# Mutating a minibinder against a Flavobacterium dihydrofolate reductase family protein

The surface covered by the binder combined helices, loops and short stretches of strand on a dihydrofolate reductase family protein from Flavobacterium. All structures and binding effects here, however plausible, were predicted rather than measured.

Target: MRKLKLQMNITIDGFVGGENGELDWMLQETDTKHIEYLNSITENTDMILLGRNMAQISIPHWQKASENTSENSETDFAKFFTETLKVVFSKTLKNIEGKNTVLENGNLKHAVEQLKTQSGLDIMVYGGAQFVSSLISENLIDELNLFVHPVSLGKGLPIFKSESKYKLAKAAFYSNGIVLHKYVKS

Starting binder, 69 residues: EELTFYEEAVRLLKKEFSSSGSSKASRAFAALFDDEDDDDDDDVIALLKKFLSKYGSESPFSILFAFFI

Predicted structure:
Amino acid sequence: MRKLKLQMNITIDGFVGGENGELDWMLQETDTKHIEYLNSITENTDMILLGRNMAQISIPHWQKASENTSENSETDFAKFFTETLKVVFSKTLKNIEGKNTVLENGNLKHAVEQLKTQSGLDIMVYGGAQFVSSLISENLIDELNLFVHPVSLGKGLPIFKSESKYKLAKAAFYSNGIVLHKYVKS
Amino acid sequence: EELTFYEEAVRLLKKEFSSSGSSKASRAFAALFDDEDDDDDDDVIALLKKFLSKYGSESPFSILFAFFI
């Protein structure tokens, strides 16, 4: 079965953003091994799940970015995102436009389980916090790729709202102070 | 003391929203990350779309999507 994988930046005290979605806590320095790991996840992905608001903004953003002829990690991701099938989950959105984009307005758990039974590569989700929280609460995420920044916020947007247990699959640290925590379902 | 991409994005949103109130500018990141499945933030989403259409792929707004790379 296809795996649903999360890729998300998180603070040491478990927040993916400030209380109002602030991202000023995120490190901007890059690390080659960090980028290589992200590329390895991308290579094995043929579907992206998006929530309502993220879809409306990220799809046109990355489509425009994919038109840039510069060769760098941002342009490479923009091409990947634009060409990859995007499934937008919303019961309140009536339609969504974009290259390789479809709207799913059914039950979240049932729809994601159906996608996992299809043949293909793996499925990625990147955020936002409420959409990811919904996926976690339904036990739909098979692999967590958490990039832990050396920052504590004290309060903010959580994605874990109940007790769950995972198995550590990989840990790595990078020169910029970020630590990868890769967890899988037990 | 250079502005981060986040600080620059906030500055541009506040500049564009100065006539409609700064509360919409500060809601931009909440609309993306504290993202309920409702239309409460559609006014902010429409303004963000407008800003993205005015600015290229290299704009400060790219920090909104730093999670992807």
């Amino acid at each position: 079965m296809r795996k649903l994988k999360l890729q998300m930046n998180i603070t040491i005290d478990g927040f993916v953003g400030g209380e109002n979605g602030e991202l000023d806590w995120m490190l901007q320095e890059t690390d080659t091994k960090h980028i290589e790991y992200l590329n390895s996840i991308t290579e094995n992905t043929d579907m992206i799940l998006l929530g309502r608001n993220m879809a409306q903004i990220s799809i046109p953003h990355w489509q425009k970015a994919s038109e840039n002829t510069s060769e760098n990690s941002e342009t490479d991701f923009a091409k990947f995102f634009t060409e990859t099938l995007k499934v937008v989950f919303s019961k309140t959105l009536k339609n969504i436009e974009g290259k390789n984009t479809v709207l799913e307005n059914g039950n979240l758990k049932h729809a994601v389980e159906q996608l996992k039974t299809q043949s293909g590569l793996d499925i990625m989700v990147y955020g936002g916090a409420q959409f990811v929280s919904s996926l976690i609460s339904e036990n739909l995420i098979d692999e967590l790729n958490l990039f832990v920044h050396p920052v504590s916020l004290g309060k903010g947007l959580p994605i874990f709202k109940s007790e769950s247990k995972y198995k550590l699959a990989k840990a790595a640290f990078y020169s910029n102070g970020i630590v990868l925590h890769k967890y899988v379902k037990s | 003391e250079e502005l981060t991409f986040y600080e620059e994005a906030v500055r541009l949103l506040k500049k564009e929203f100065s006539s409609s109130g700064s509360s919409k500018a500060s809601r931009a990141f909440a609309a993306l990350f504290d993202d309920e499945d409702d239309d409460d933030d559609d006014d902010v989403i429409a303004l963000l779309k407008k800003f993205l259409s005015k600015y290229g792929s290299e704009s400060p707004f790219s920090i909104l999507f730093a999670f992807f790379i």

Each variant was built on, and compared with, the template: the best design up to that point.

## 1. The loop after helix 2

With Glu36→Gly and Asp38→Ser, the minibinder was expected to be a stronger binder, and this variant became the template. Gly36 gave up most of the packing against target Gln130, while Ser38 kept the backbone hydrogen bond to target Arg52. Thinning this loop's crowded negative charge may have helped.

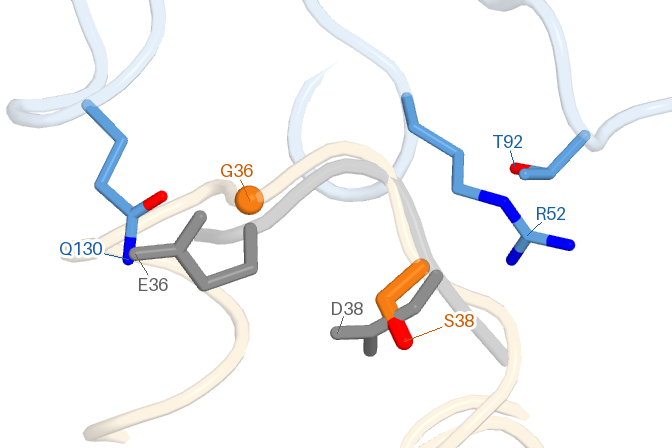
Glu36→Gly and Asp38→Ser near target Arg52, Thr92 and Gln130, with old side chains gray, new ones orange and target residues blue. Only one of the repeated predictions is pictured each time, with dashes for its possible hydrogen bonds; a bond that most other predictions lack is treated as absent in the text.

## 2. The middle of helix 4

Ser62→Glu with Phe65→Ala was far inferior by the score. No reliable complex emerged. Phe65 had rested against target Ile57, Ser58, His61 and Trp62, a patch alanine probably could not fill. Glu62 may also have repelled target Glu74.

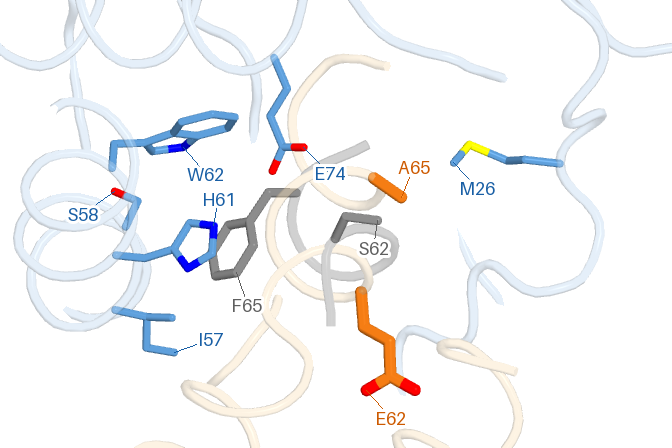
Ser62→Glu and Phe65→Ala beside target Ile57, His61, Trp62 and Glu74.

## 3. Helices 2 and 3

Combining Phe33→Met and Ile45→Lys gave what was expected to be a much weaker binder. Its placement was uncertain. Phe33 had contacted target Gly21 and Leu23, and Ile45 target Asn53, Gln56 and Ile57. Losing the ring or adding a charge could each have disrupted this packing.

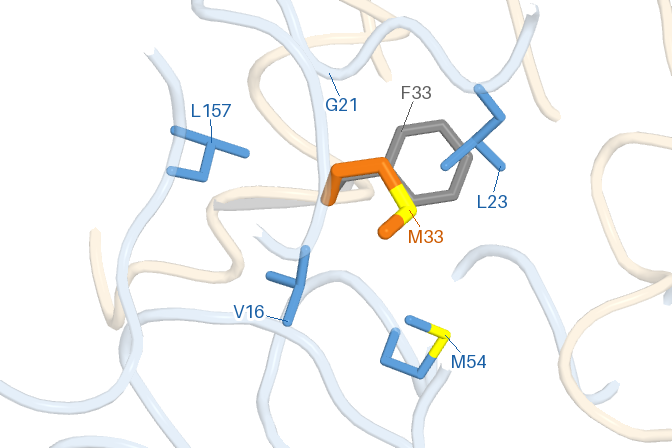
Phe33→Met among target Gly21, Leu23 and Met54.

## 4. Helix 1

Tyr6→Arg left the score about level, so the template stayed. Arginine kept tyrosine's contact with target Glu22 and traded packing on target Asp24 for a hydrogen bond to the target's Asn20 backbone, apparently an even exchange.

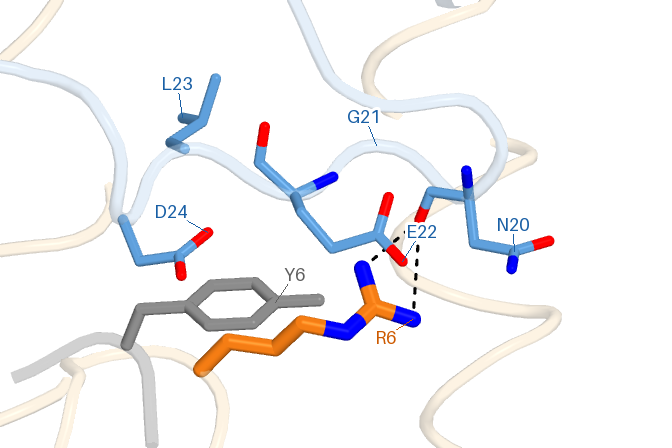
Tyr6→Arg beside target Asn20, Glu22 and Asp24.

## 5. The loop and the end of helix 4

The variant carrying Asp35→Ser and Phe68→His was much inferior by the score. It could not be placed reliably. Asp35 had hydrogen-bonded to the backbone of target Arg52, Asn53, Met54 and Gly128, while Phe68 had filled a pocket lined by target Met54, Trp62, Phe77, Phe81 and Tyr126. Serine may have been too short, histidine too polar, or both.

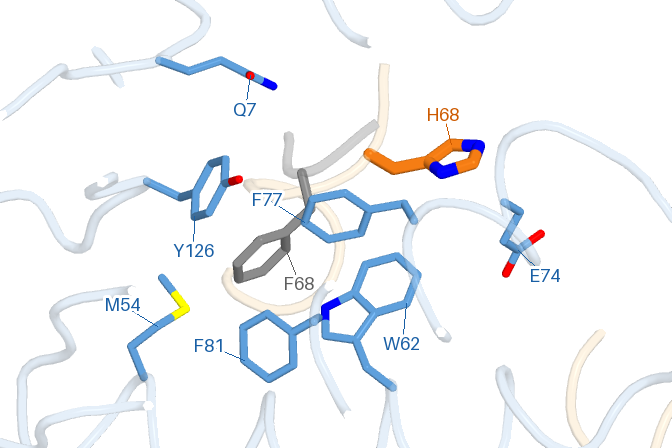
Phe68→His among target Met54, Trp62, Phe77, Phe81 and Tyr126.

## 6. The loop and helix 4

A far weaker binder was expected from Asp35→Asn with Ala66→Pro. Asn35 kept hydrogen bonds to target Asn53 and Met54 but lost those to Arg52 and Gly128, suggesting that this cradle of backbone amides preferred a carboxylate. Pro66 gained packing on target Leu23 and Met26, but may have distorted its helix.

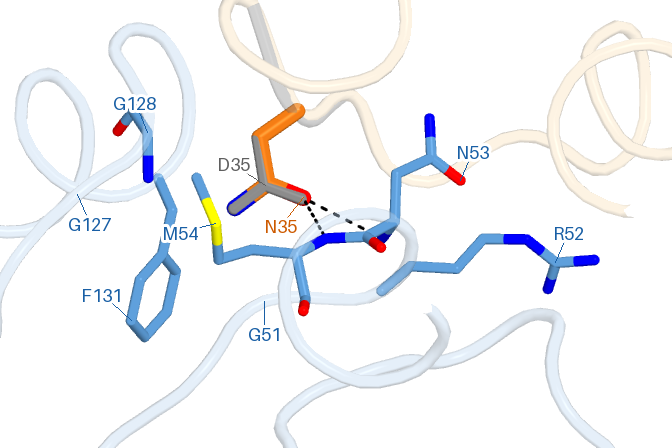
Asp35→Asn beside target Arg52, Asn53, Met54 and Gly128.

## 7. Helices 3 and 4

Ile45→Val together with Phe68→Asp was inferior by the score. Valine kept all of isoleucine's partners, whereas Asp68 lost the aromatic pocket and only grazed target Leu38. The likelier cause was therefore the aspartate, since charge is costly to bury among nonpolar rings.

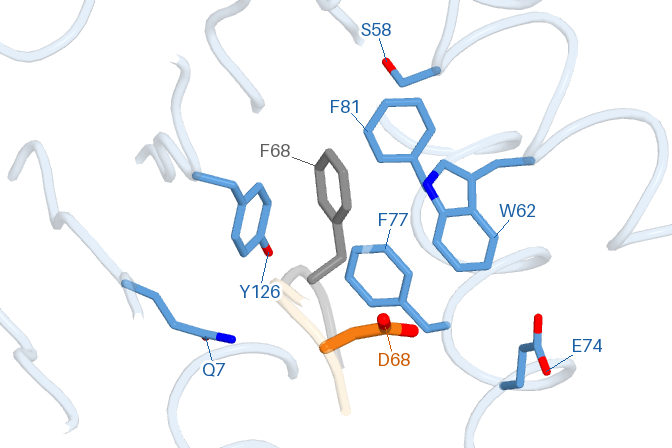
Phe68→Asp near target Trp62, Phe77, Phe81 and Tyr126.

## 8. The loop and helix 3

Ser38→Asp and Ile45→Gln were expected to make a much weaker binder. No dependable binding arrangement was found. The starting design had accommodated Asp38, which cast more suspicion on Gln45, a polar side chain next to target Ile57.

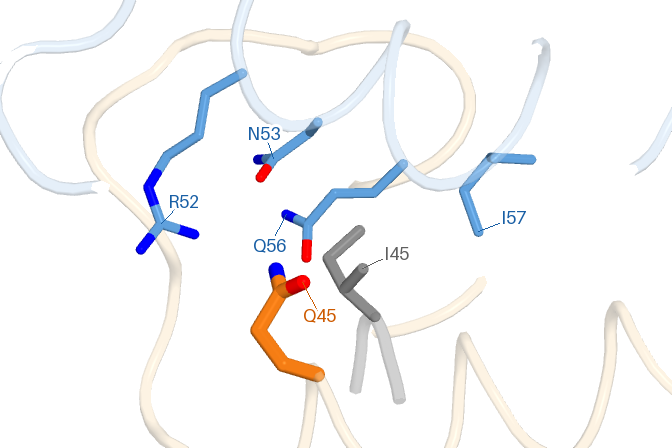
Ile45→Gln, laid onto the earlier design's pose, near target Asn53, Gln56 and Ile57.

## 9. Helix 1 and the loop

By the score, Tyr6→Leu plus Asp37→Ser was far inferior. The complex was again poorly defined. Asp37 had hydrogen-bonded to target Ser90, Thr92 and the Lys91 backbone, a network serine probably could not span. Binder position 6 had tolerated arginine, but leucine could not bridge to polar groups and remained a suspect too.

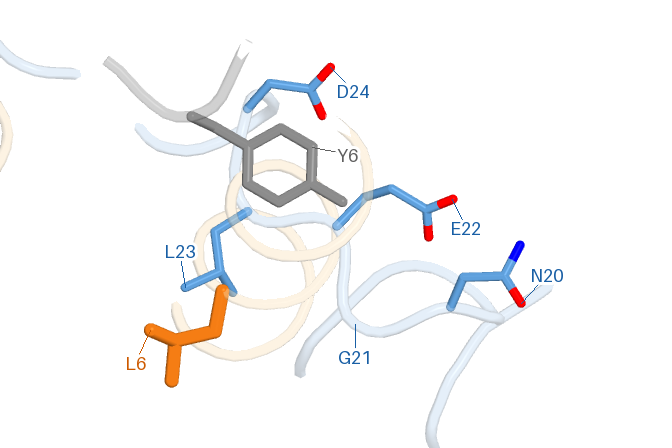
Tyr6→Leu, laid onto the earlier design's pose, near target Glu22, Leu23 and Asp24.

## 10. The C-terminus

Ile69→Phe alone was expected to yield a stronger binder and was carried forward. Phe69 kept the packing on target Phe77, dropped that on Glu74, and gained a hydrogen bond from its backbone to target Asn9. A larger ring plausibly suited these aromatic surroundings.

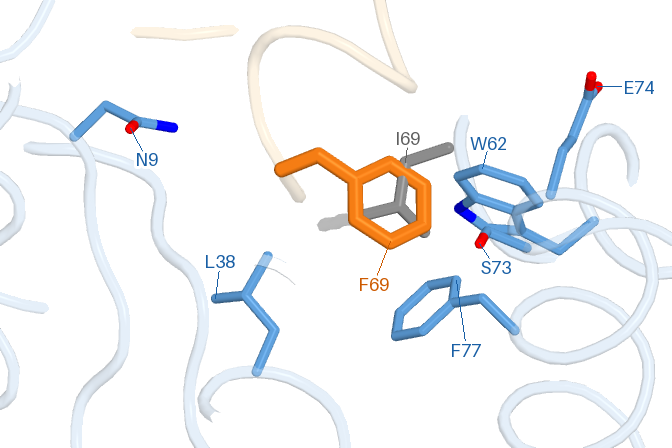
Ile69→Phe near target Asn9, Trp62, Glu74 and Phe77.

## 11. Helices 3 and 4

Leu52→Met with Ile63→Tyr was superior by the score and became the template. Leu52 had only brushed target Ile57, whereas the longer methionine lay against both Ile57 and His61. Tyr63 made no lasting target contact, but binder Tyr6 and Leu64 now reached target Leu23, so either mutation could have contributed.

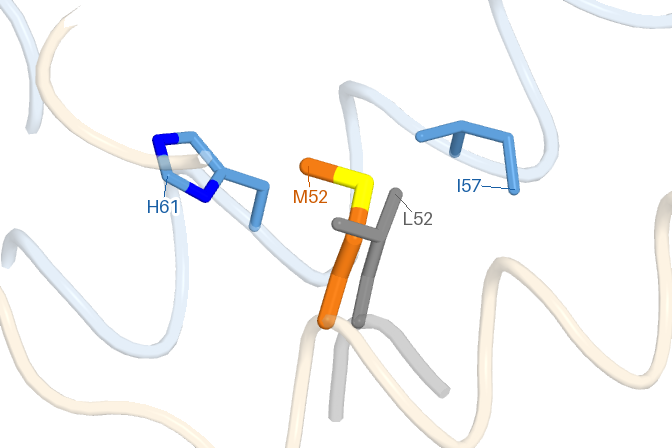
Leu52→Met beside target Ile57 and His61.

## 12. Helix 1

The pair Glu7→Gln and Val10→Ile was expected to give a stronger binder, and both entered the template. Glu7 had sat close to the like-charged target Asp24, and glutamine kept that contact without the charge, plausibly relieving repulsion. Binder position 10 had no consistent target contact before or after.

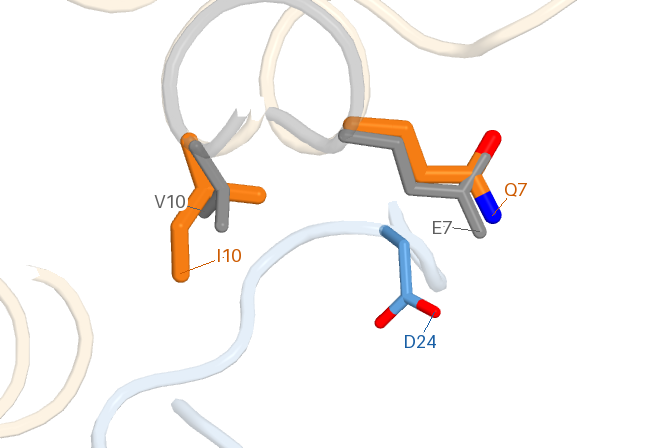
Glu7→Gln and Val10→Ile, with target Asp24.

## 13. Early in helix 4

On its own, Phe61→His was far inferior by the score. Neither side chain held a contact with the target, so direct interactions did not explain this. Binder Phe5, Tyr6 and Gln7 each lost a target contact, hinting that Phe61 had supported the binder's own fold.

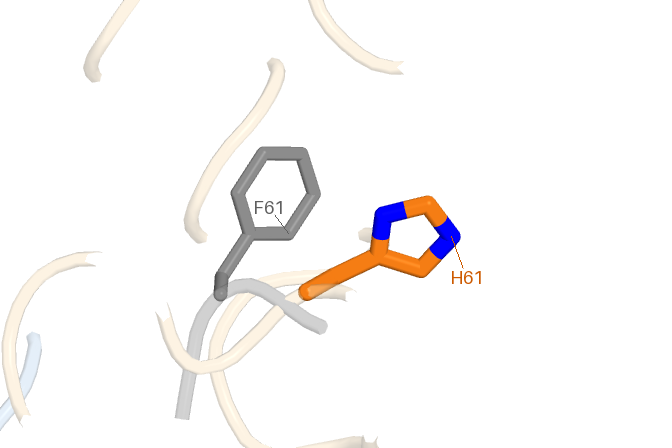
Phe61→His, with no target residue close enough to draw.

## 14. Helix 2

Ser26→Gly and Phe33→Ile produced what was expected to be a weaker binder. Ile33 still met target Gly21 and Leu23 but no longer Met54, and binder Ala30 and Asp34 each lost a backbone hydrogen bond to the target. Position 26 of the binder remained marginal to the interface, though glycine may have loosened the helix.

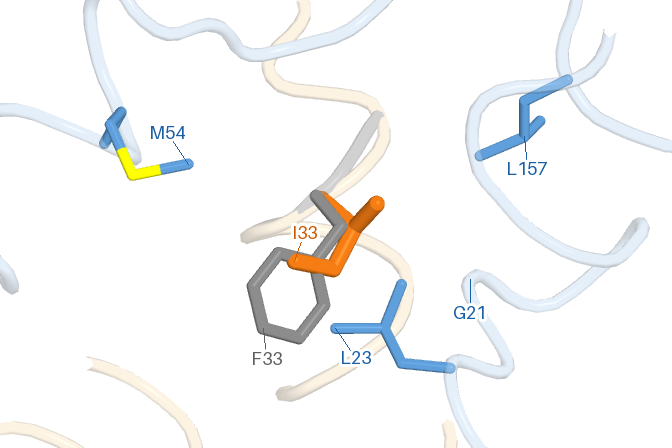
Phe33→Ile among target Gly21, Leu23 and Met54.

## 15. Helices 3 and 4

Lys49→Gln accompanied by Phe61→His was much inferior by the score. Gln49 exchanged packing on target Pro60 for contact with Ile57 and a hydrogen bond to the Gln56 backbone. His61 had already caused a large drop alone, so glutamine's own effect remained unclear.

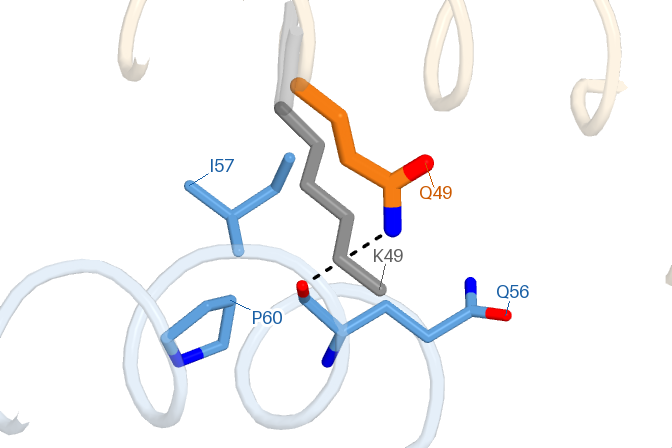
Lys49→Gln near target Gln56, Ile57 and Pro60.

## What the predictions favored

Variant 12 was the best design overall, far superior to the start by the score and with a confidently modelled interface. It carried Glu7→Gln, Val10→Ile, Glu36→Gly, Asp38→Ser, Leu52→Met, Ile63→Tyr and Ile69→Phe.

Final binder: EELTFYQEAIRLLKKEFSSSGSSKASRAFAALFDDGDSDDDDDVIALLKKFMSKYGSESPFSYLFAFFF

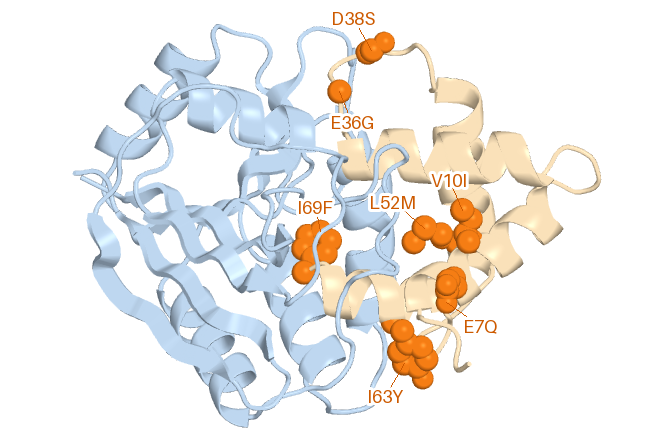
The final complex, with the target pale blue, the binder pale orange and side chains that differ from the start as orange spheres.

The predictions favored aromatic side chains at binder positions 33, 65, 68 and 69. In the final model, Phe69 occupied the pocket of target Trp62, Phe77, Phe81 and Tyr126 once held by Phe68, which now lay against target Leu23 and Met54. Nonpolar Ile45 and Met52 covered target Ile57.

The favored polar anchors were binder Asp35 against the target backbone around Asn53, Asp37 at target Ser90 and Thr92, and Asp42 in a salt bridge with target Arg52. Neutral residues were preferred at binder positions 7, 36 and 38, although these, like most positions, were changed only in pairs.

The predictions argued against shrinking the aromatic anchors, putting polar groups into nonpolar patches, replacing Asp35 or Asp37, facing target Asp24 with an acid, and swapping binder Phe61 for histidine, even though it lay outside the interface.